The target is a carboxymuconolactone decarboxylase-like domain-containing protein.

Target sequence: MMEKRVDYGLVSPNGIRSLRDLETYLHGSNLEPALLELVKLRASILNGCAFCIDMHSKEARARGEMEQRLYALAAWREAPFFSERESAALAWTDAITRIDEGVSDALYENVRRYFEEKELVDLTLAVVAINAWNRLAIAFRTPAGSYRPDLDR

Starting minibinder sequence: NDESEEEKNRKFLRMVVEALQVLAEEGQYNYFERASLYQTLETAAKRAEGKGYDELVEAFKEFANKLQTESMSDEEIIEEIEELIEKIKEVLQ

Backbone model:
Amino acid sequence: MMEKRVDYGLVSPNGIRSLRDLETYLHGSNLEPALLELVKLRASILNGCAFCIDMHSKEARARGEMEQRLYALAAWREAPFFSERESAALAWTDAITRIDEGVSDALYENVRRYFEEKELVDLTLAVVAINAWNRLAIAFRTPAGSYRPDLDR
Amino acid sequence: NDESEEEKNRKFLRMVVEALQVLAEEGQYNYFERASLYQTLETAAKRAEGKGYDELVEAFKEFANKLQTESMSDEEIIEEIEELIEKIKEVLQ
């Protein structure tokens, strides 16, 4: 396992609390919790964040998500497991995560078919938030594997 | 700079107190708060180990283990955080 760097929550607890507050807002939003976990896991796969992949796959499973849907997230465009609303959210997640490739008008028009303006802004905030967590965990080499969702509730 | 080893260790323990105080202020502990708490406890145990803080190290490890192996309520988590803060403060003065 790679050598851990700085524990950002210990060193900058108020800064990290600000990110947790955003997650609390998103938890209270109109977005489905199952959808949010797919978004978080997809972004984590794209960014290669082992810690976040471990956490969010365990959380999705604890919520009752099917294993095969989680395995298929790596190639979701080729999988028949996702609704049109879920697929629109995953496409949006890909574009916001790979932001330097741009966000086309066609993509925007399609996602708006399944998400109202407020929902879309909140979805975008969820993608921003998970990207922030991915970057912190990768930059500071947070180890994967120890997270346990079942005992947390 | 040229701080003594003991002063560096005490400075670190003060950082742990601050991080725990922020976590105690949450009042509710969803998986993000629990993950942050677990990471803080694991780091604290690792960095204090072998430095003359054996009782604190055991307390950090015990709490981290409870988070992993027991179903703890928000109230139980807050109580454990506050007790741990007091133990650290006793070591500091």
């Amino acid at each position: 396992m790679m050598e851990k760097r700085v524990d950002y929550g210990l060193v900058s607890p108020n800064g990290i609390r600000s990110l947790r507050d955003l997650e609390t807002y998103l938890h209270g939003s109109n977005l489905e919790p199952a959808l949010l976990e797919l978004v978080k896991l997809r972004a984590s796969i794209l960014n290669g964040c082992a810690f976040c992949i471990d956490m969010h796959s365990k959380e999705a499973r604890a919520r009752g998500e099917m294993e095969q849907r989680l395995y298929a997230l790596a190639a979701w465009r080729e999988a028949p497991f996702f609704s049109e609303r879920e697929s629109a959210a995953l496409a949006w997640t890909d574009a916001i995560t790979r932001i330097d490739e741009g966000v086309s008008d066609a993509l925007y028009e399609n996602v708006r078919r399944y998400f109202e303006e407020k929902e879309l802004v909140d979805l975008t905030l969820a993608v921003v938030a998970i990207n922030a967590w991915n970057r912190l965990a990768i930059a500071f080499r947070t180890p994967a594997g120890s997270y346990r969702p079942d005992l947390d509730r | 700079n040229d701080e003594s080893e003991e002063e560096k260790n005490r400075k670190f323990l003060r950082m742990v107190v601050e991080a725990l105080q922020v976590l105690a202020e949450e009042g509710q502990y969803n998986y993000f708060e629990r993950a942050s708490l677990y990471q803080t406890l694991e780091t604290a145990a690792k960095r204090a180990e072998g430095k003359g803080y054996d009782e604190l190290v055991e307390a950090f490890k015990e709490f981290a283990n409870k988070l992993q192996t027991e179903s703890m309520s928000d109230e139980e988590i807050i109580e454990e955080i506050e007790e741990l803060i007091e133990k650290i403060k006793e070591v500091l003065q």

All structures and binding effects here are model predictions, and experiments might show something different.

The starting design was the first reference, and the first variant changed it by Glu25→Arg/Tyr31→Arg. Binder Glu25, in helix 1, had formed a salt bridge with target Arg17, while Tyr31, in helix 2, had hydrogen-bonded to target Glu37 and rested against Met55, His56, Glu59 and Tyr147. The predicted consequence was much worse binding. No reliable complex emerged, so charge repulsion at position 25 and the loss of the ring at 31 were both only suspects.

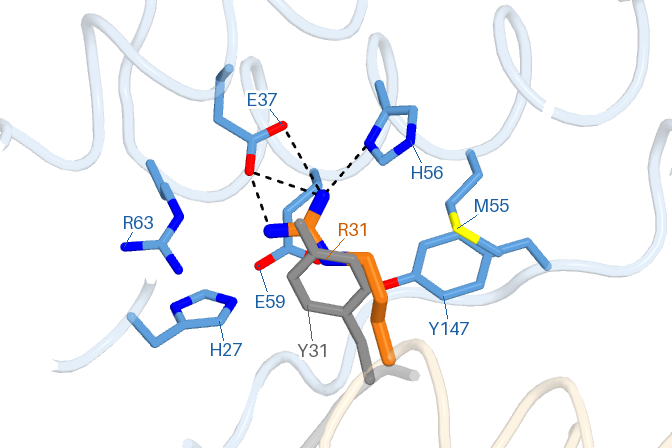
Tyr31→Arg near target Glu37, Met55, His56 and Glu59, with the old side chain gray, the new one orange and target residues blue. The close-ups each come from a single predicted structure, whose polar contacts are dashed; some don't hold up in repeat predictions, and the text doesn't count them.

Ala35→Tyr enlarged a helix 2 residue that had touched target Tyr147. As a result, predicted affinity was neither gained nor lost, and the reference stayed. The ring also reached target Phe51 and Met55 and hydrogen-bonded to Ser146, but binder Phe32 lost contact with target Arg20, perhaps cancelling the benefit.

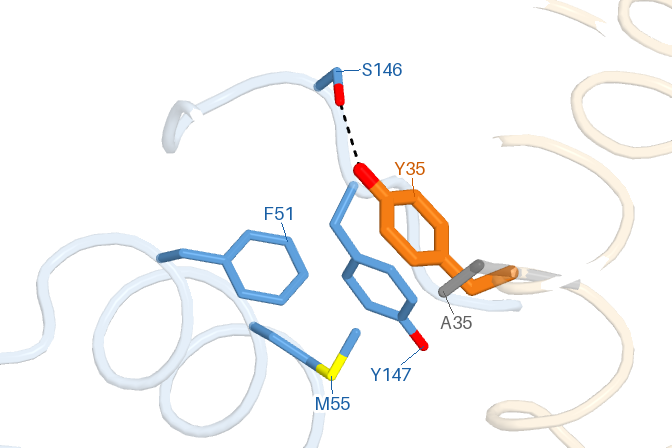
Ala35→Tyr with target Phe51, Met55, Ser146 and Tyr147.

Met15→Phe/Glu18→Tyr altered helix 1, where Met15 had lain against target Leu10 and Val11 and Glu18 had grazed Pro13 and Asn14. With these introduced, the computed verdict was severe impairment. The binder could not be placed with confidence, possibly because rigid rings crowded a surface that flexible methionine had fitted.

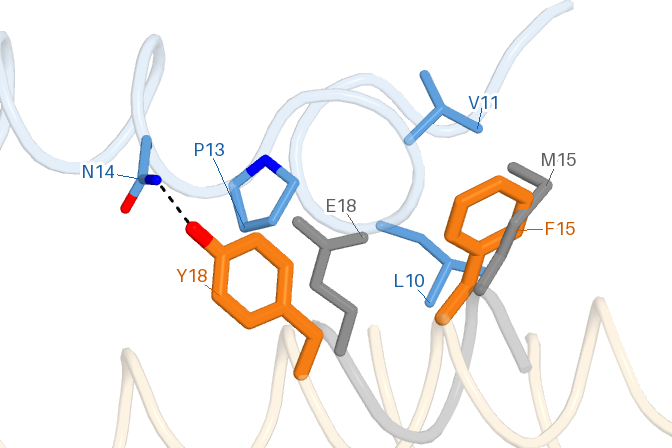
Met15→Phe/Glu18→Tyr with target Leu10, Val11, Pro13 and Asn14.

Ala19→Leu/Glu26→Asp also lay in helix 1. Ala19 had touched target Leu10 and Pro13, and Glu26 had paired with target Arg20, close to the like-charged Asp21. Versus the reference, this variant was predicted to be the weaker binder. Leu19 added target Gly9 and Asp26 kept the salt bridge, but binder Tyr31 came away from target Met55, His56 and Tyr147. Either size change may have disturbed how the binder sat.

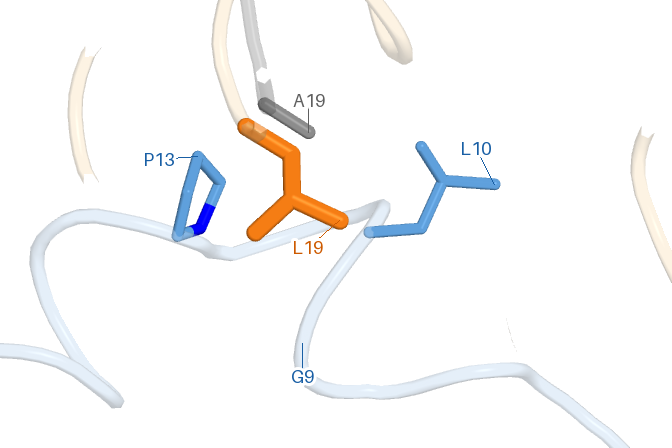
Ala19→Leu with target Gly9, Leu10 and Pro13.

Ser71→His replaced a loop residue with no lasting target contact. Modelled binding improved, and this variant became the reference. His71 hydrogen-bonded to target Asp150, suggesting that the longer side chain reached an acceptor that serine could not.

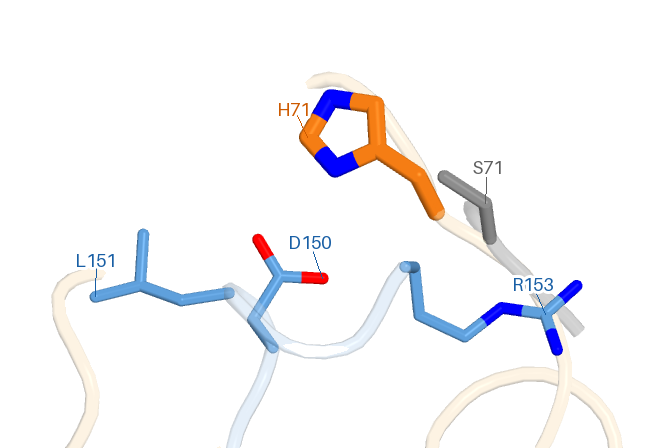
Ser71→His with target Asp150, Leu151 and Arg153.

Ser36→His changed a helix 2 residue that had touched and hydrogen-bonded to target Arg20. The mutation cost predicted affinity and was dropped. Histidine kept those interactions and added target Trp133, while binder Glu26 lost a salt bridge to target Arg17. These contacts did not clearly explain the decline.

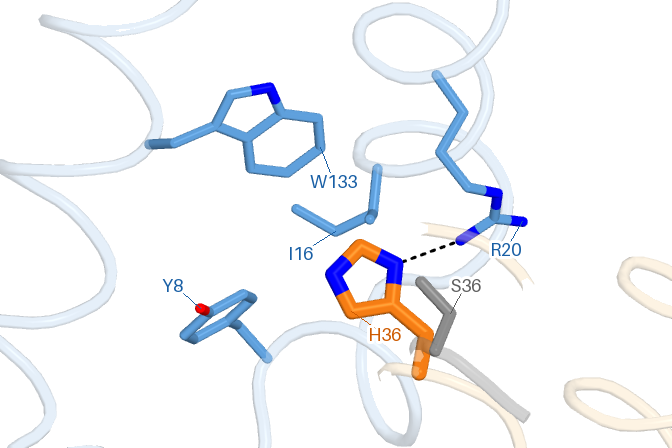
Ser36→His with target Tyr8, Ile16, Arg20 and Trp133.

Gln68→Asp fell in helix 3, where glutamine had hydrogen-bonded to the backbone of target Ser146 and leaned on Arg148. The computed verdict was a large impairment. Asp68 still touched Arg148 but lost the hydrogen bond, probably because aspartate is shorter and lacks an amide donor. Binder Arg34 and His71 also let go of target Asp150, with His71 switching to Asp152.

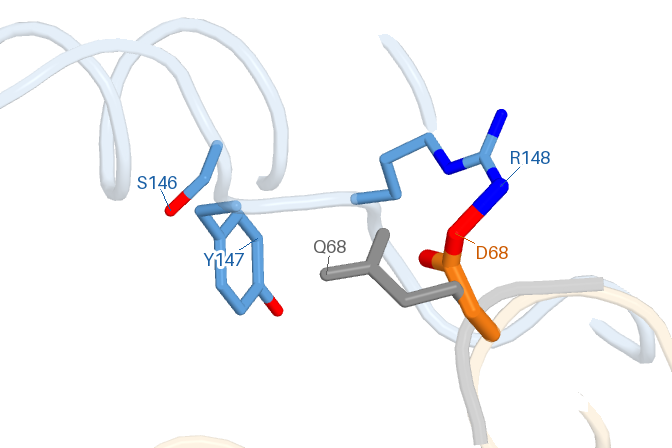
Gln68→Asp with target Ser146, Tyr147 and Arg148.

Glu26→Trp/His71→Arg replaced the residues that had formed salt bridges with target Arg17 and Arg20 and a hydrogen bond with Asp150, respectively. Against the reference, this variant was expected to bind more weakly. Trp26 merely rested on Arg20, Arg71 found no steady partner, and the binder shifted, breaking the hydrogen bond from its Tyr31 to target Glu37. Lost polar pairings at either position could have been responsible.

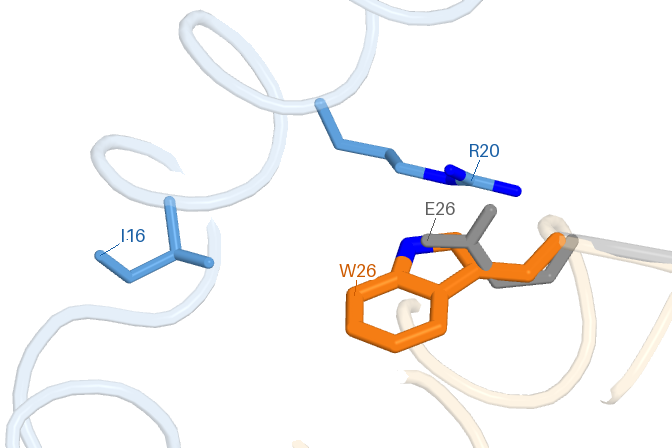
Glu26→Trp with target Ile16 and Arg20, the old binder overlaid on the new pose.

Phe32→Leu/Glu33→Arg/Arg34→Val/Ser36→Val rewrote much of the start of helix 2. Phe32 had nestled among target Arg20, Glu23, Lys40, His56 and Trp133. Glu33 and Ser36 had both touched Arg20, hydrogen-bonding to target Thr24 and Arg20 respectively, and Arg34 had paired with target Asp150. Predicted binding worsened greatly. With no trustworthy complex to inspect, the loss of the ring could not be separated from the loss of the polar partners.

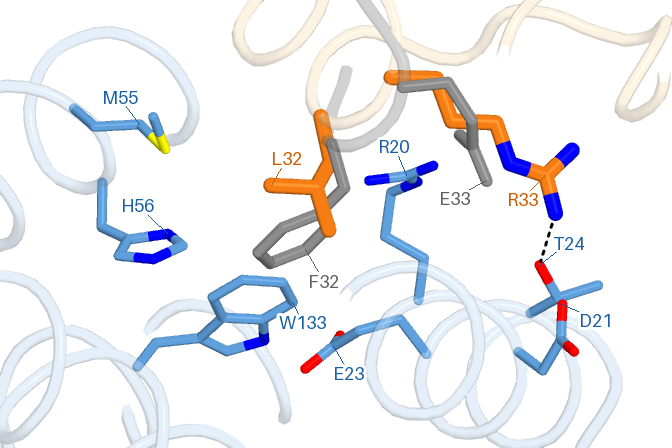
Phe32→Leu/Glu33→Arg with target Arg20, Glu23, Thr24, His56 and Trp133.

Thr69→Val changed a helix 3 residue that had no steady hold on the target. Computed affinity stayed about level, and threonine was retained. Valine only brushed target Leu151, so this position probably contributed little.

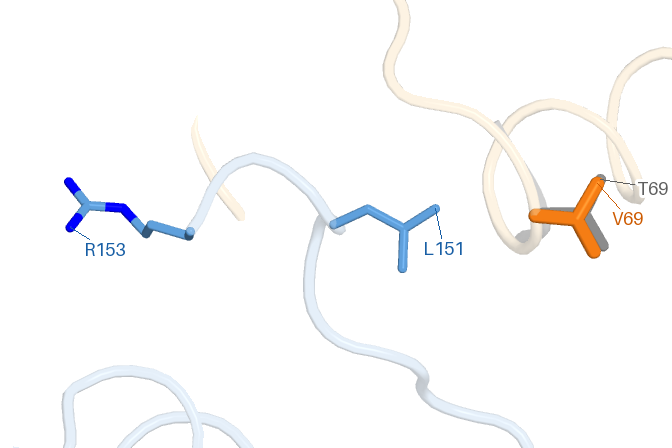
Thr69→Val with target Leu151 and Arg153.

Glu70→Gln/His71→Gln altered the loop where Glu70 had grazed target Asp150 and His71 had hydrogen-bonded to it. With both introduced, the prediction was impaired binding. Gln70 made no lasting contact, Gln71 lay against target Asp152, and binder Arg34 lost its salt bridge to Asp150. Releasing Asp150 was a plausible cause.

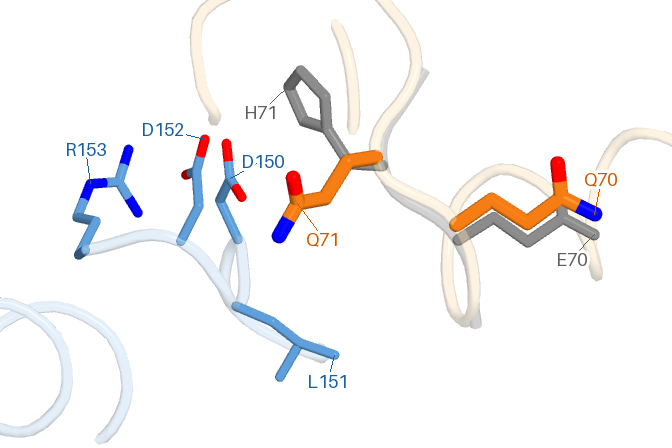
Glu70→Gln/His71→Gln with target Asp150, Leu151, Asp152 and Arg153.

Glu25→Asp/Phe32→Tyr shortened the acid paired with target Arg17 and added a hydroxyl to the ring lying between target Arg20, Glu23, Lys40, His56 and Trp133. Versus the reference, this variant was the stronger predicted binder, and it took over that role. Tyr32 kept the ring's contacts, added target Met55 and hydrogen-bonded to Lys40, while Asp25 hardly reached Arg17. The hydroxyl may have suited this partly polar pocket, although neither mutation was tested alone.

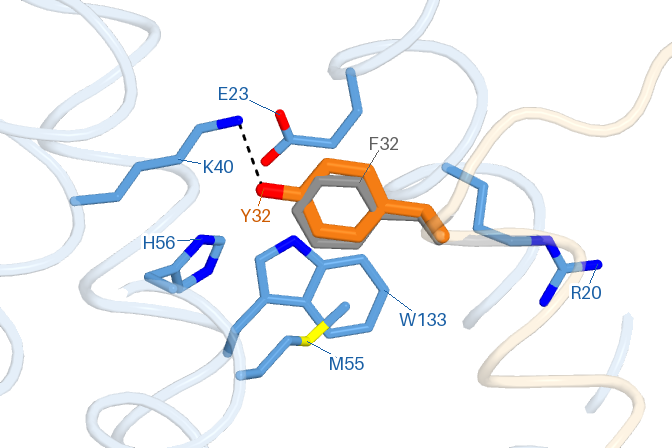
Phe32→Tyr with target Arg20, Glu23, Lys40, Met55, His56 and Trp133.

Ala35→Arg/Ser36→Met enlarged the small residues that had met target Tyr147 and Arg20, respectively. Modelled binding worsened sharply. Arg35 reached target Tyr8, Phe51 and Met55, and Met36 traded Arg20 for Gly9, Ile16 and Trp133. Since tyrosine had been tolerated at 35, bulk there seemed a less likely cause than a charge among hydrophobic residues or the lost hydrogen bond to Arg20.

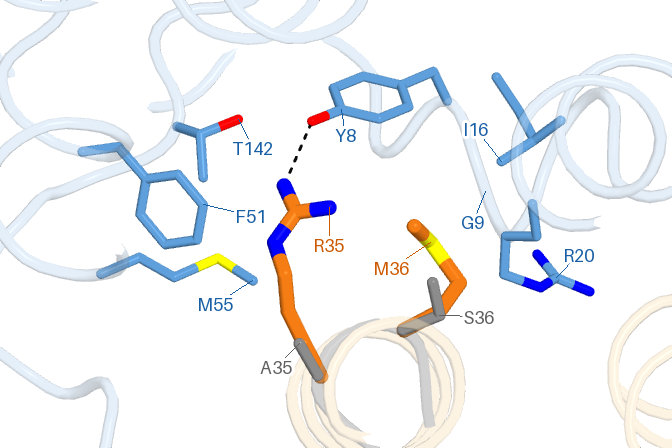
Ala35→Arg/Ser36→Met with target Tyr8, Ile16, Arg20, Phe51 and Met55.

Ser36→His was tried again, now on the Asp25/Tyr32 reference, where serine still hydrogen-bonded to target Arg20. Predicted affinity neither rose nor fell appreciably, and the reference stood. Histidine again kept that bond and reached target Trp133. The contrast with its earlier result suggested that its effect depended on the surrounding binder residues.

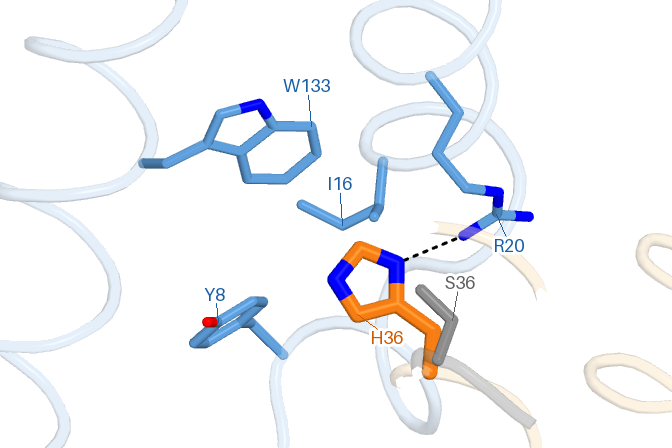
Ser36→His with target Tyr8, Ile16, Arg20 and Trp133.

Glu18→Val/Leu23→Phe/Glu26→Gln/Tyr38→Trp spanned helices 1 and 2. Glu18 had touched target Pro13, Leu23 and Tyr38 had skimmed target Arg20 and Ser146 respectively, and Glu26 had leaned on Arg17 while pairing with Arg20. The computed verdict was impairment. Val18 drew back, the new rings made fuller contact with Arg20 and Ser146, and Gln26 replaced the salt bridge with a hydrogen bond. The extra packing may not have repaid the lost charge.

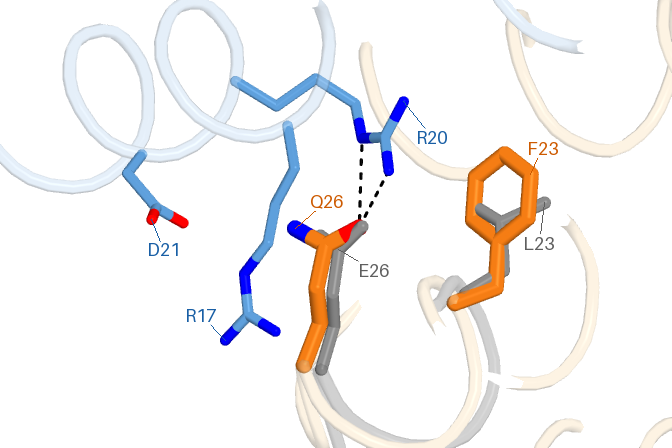
Leu23→Phe/Glu26→Gln with target Arg17, Arg20 and Asp21.

Glu26→Ala/His71→Lys replaced the acid facing target Arg17 and Arg20 and the histidine touching target Asp150 and Asp152. Compared with the reference, this variant was predicted to be far weaker. Ala26 lost hold of the target, and Lys71 formed a salt bridge with Asp152 but left Asp150. The new pairing apparently could not replace those given up.

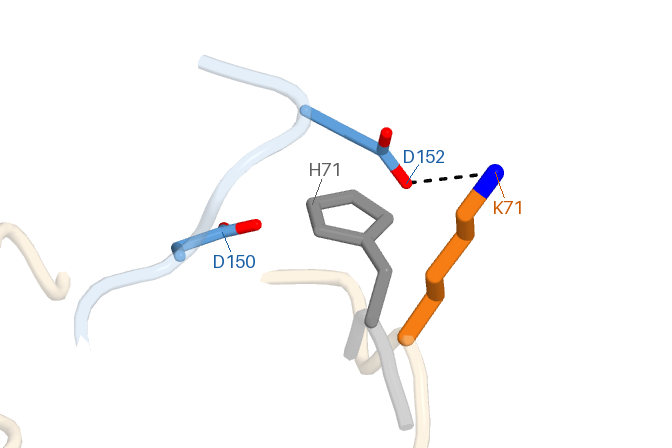
His71→Lys with target Asp150 and Asp152.

Leu23→His/Glu26→Gly changed the light contact and the salt bridge that helix 1 made with target Arg20. The modelled consequence was much poorer binding. His23 still only skimmed Arg20, and Gly26 barely reached target Arg17. Losing the salt bridge was a likely factor, and glycine also tends to loosen helices.

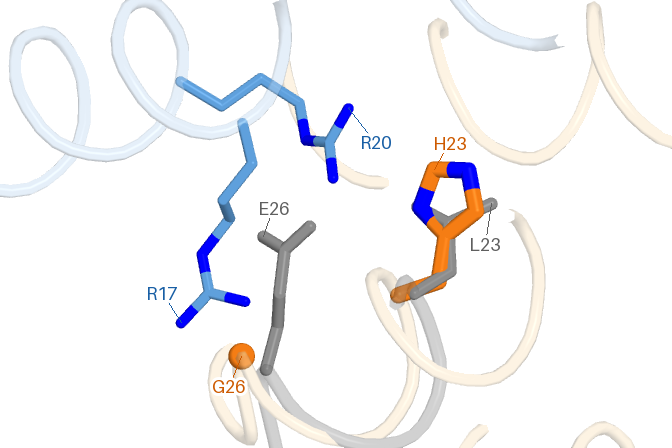
Leu23→His/Glu26→Gly with target Arg17 and Arg20.

Glu5→Pro/Glu33→Ala/Ser36→His/Thr40→Ile combined one helix 1 mutation with three in helix 2. Glu5 had made no steady target contact, Glu33 and Ser36 had touched target Arg20, and Thr40 had grazed target Asp7 and Leu10. Predicted affinity was gained, making this the reference. Pro5 stayed clear of the target, Ala33 mostly withdrew, and His36 again hydrogen-bonded to Arg20 and met Trp133. Ile40 settled on target Gly9 and Leu10, its backbone hydrogen-bonding to Asp7, and binder Val16 and Ala19 also came against Leu10. Better hydrophobic cover of Leu10 was a plausible reason, but no single mutation could be credited.

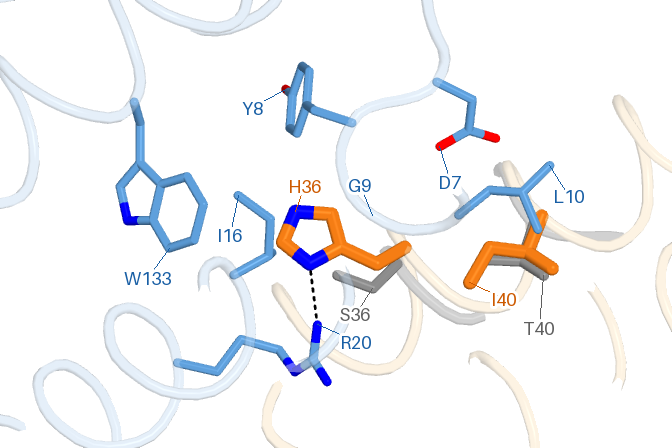
Ser36→His/Thr40→Ile with target Asp7, Gly9, Leu10, Arg20 and Trp133.

That variant was the best overall, with a confidently modelled interface and far better predicted binding than the start. It carried Glu5→Pro/Glu25→Asp/Phe32→Tyr/Glu33→Ala/Ser36→His/Thr40→Ile/Ser71→His.

Final sequence: NDESPEEKNRKFLRMVVEALQVLADEGQYNYYARAHLYQILETAAKRAEGKGYDELVEAFKEFANKLQTEHMSDEEIIEEIEELIEKIKEVLQ

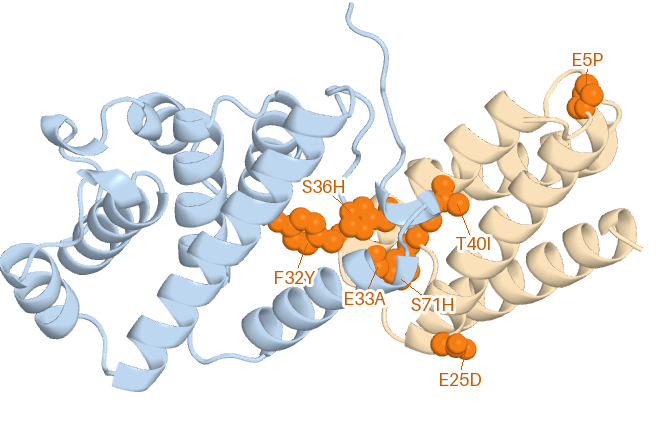
The final complex, with the target pale blue, the binder pale orange and side chains that differ from the start as orange spheres.

For this target, the predictions favored a hydrophobic face over its Leu10, Val11 and Pro13, supplied by binder Phe12, Met15, Val16, Ala19, Val22 and Ile40, with Thr43 hydrogen-bonding to target Lys4 and Asp7. They favored tyrosines at binder positions 31 and 32, whose rings lay against target Met55 and His56 and whose hydroxyls could meet polar neighbors. Target Arg20 was best served by glutamate at 26 and a hydrogen-bonding residue at 36. Along the target's C-terminal loop, the preferred partners were Gln68 for the Ser146 backbone and Arg34 and His71 for Asp150.

The predictions argued against shortening and charging position 68. More tentatively, since these mutations came in groups, they disfavored replacing Glu26 or His71, removing the rings at 31 and 32, adding bulk at 15, 18 or 19, and placing arginine at 25 or 35. Extra contacts alone often brought no predicted gain, especially when an existing polar pairing was lost.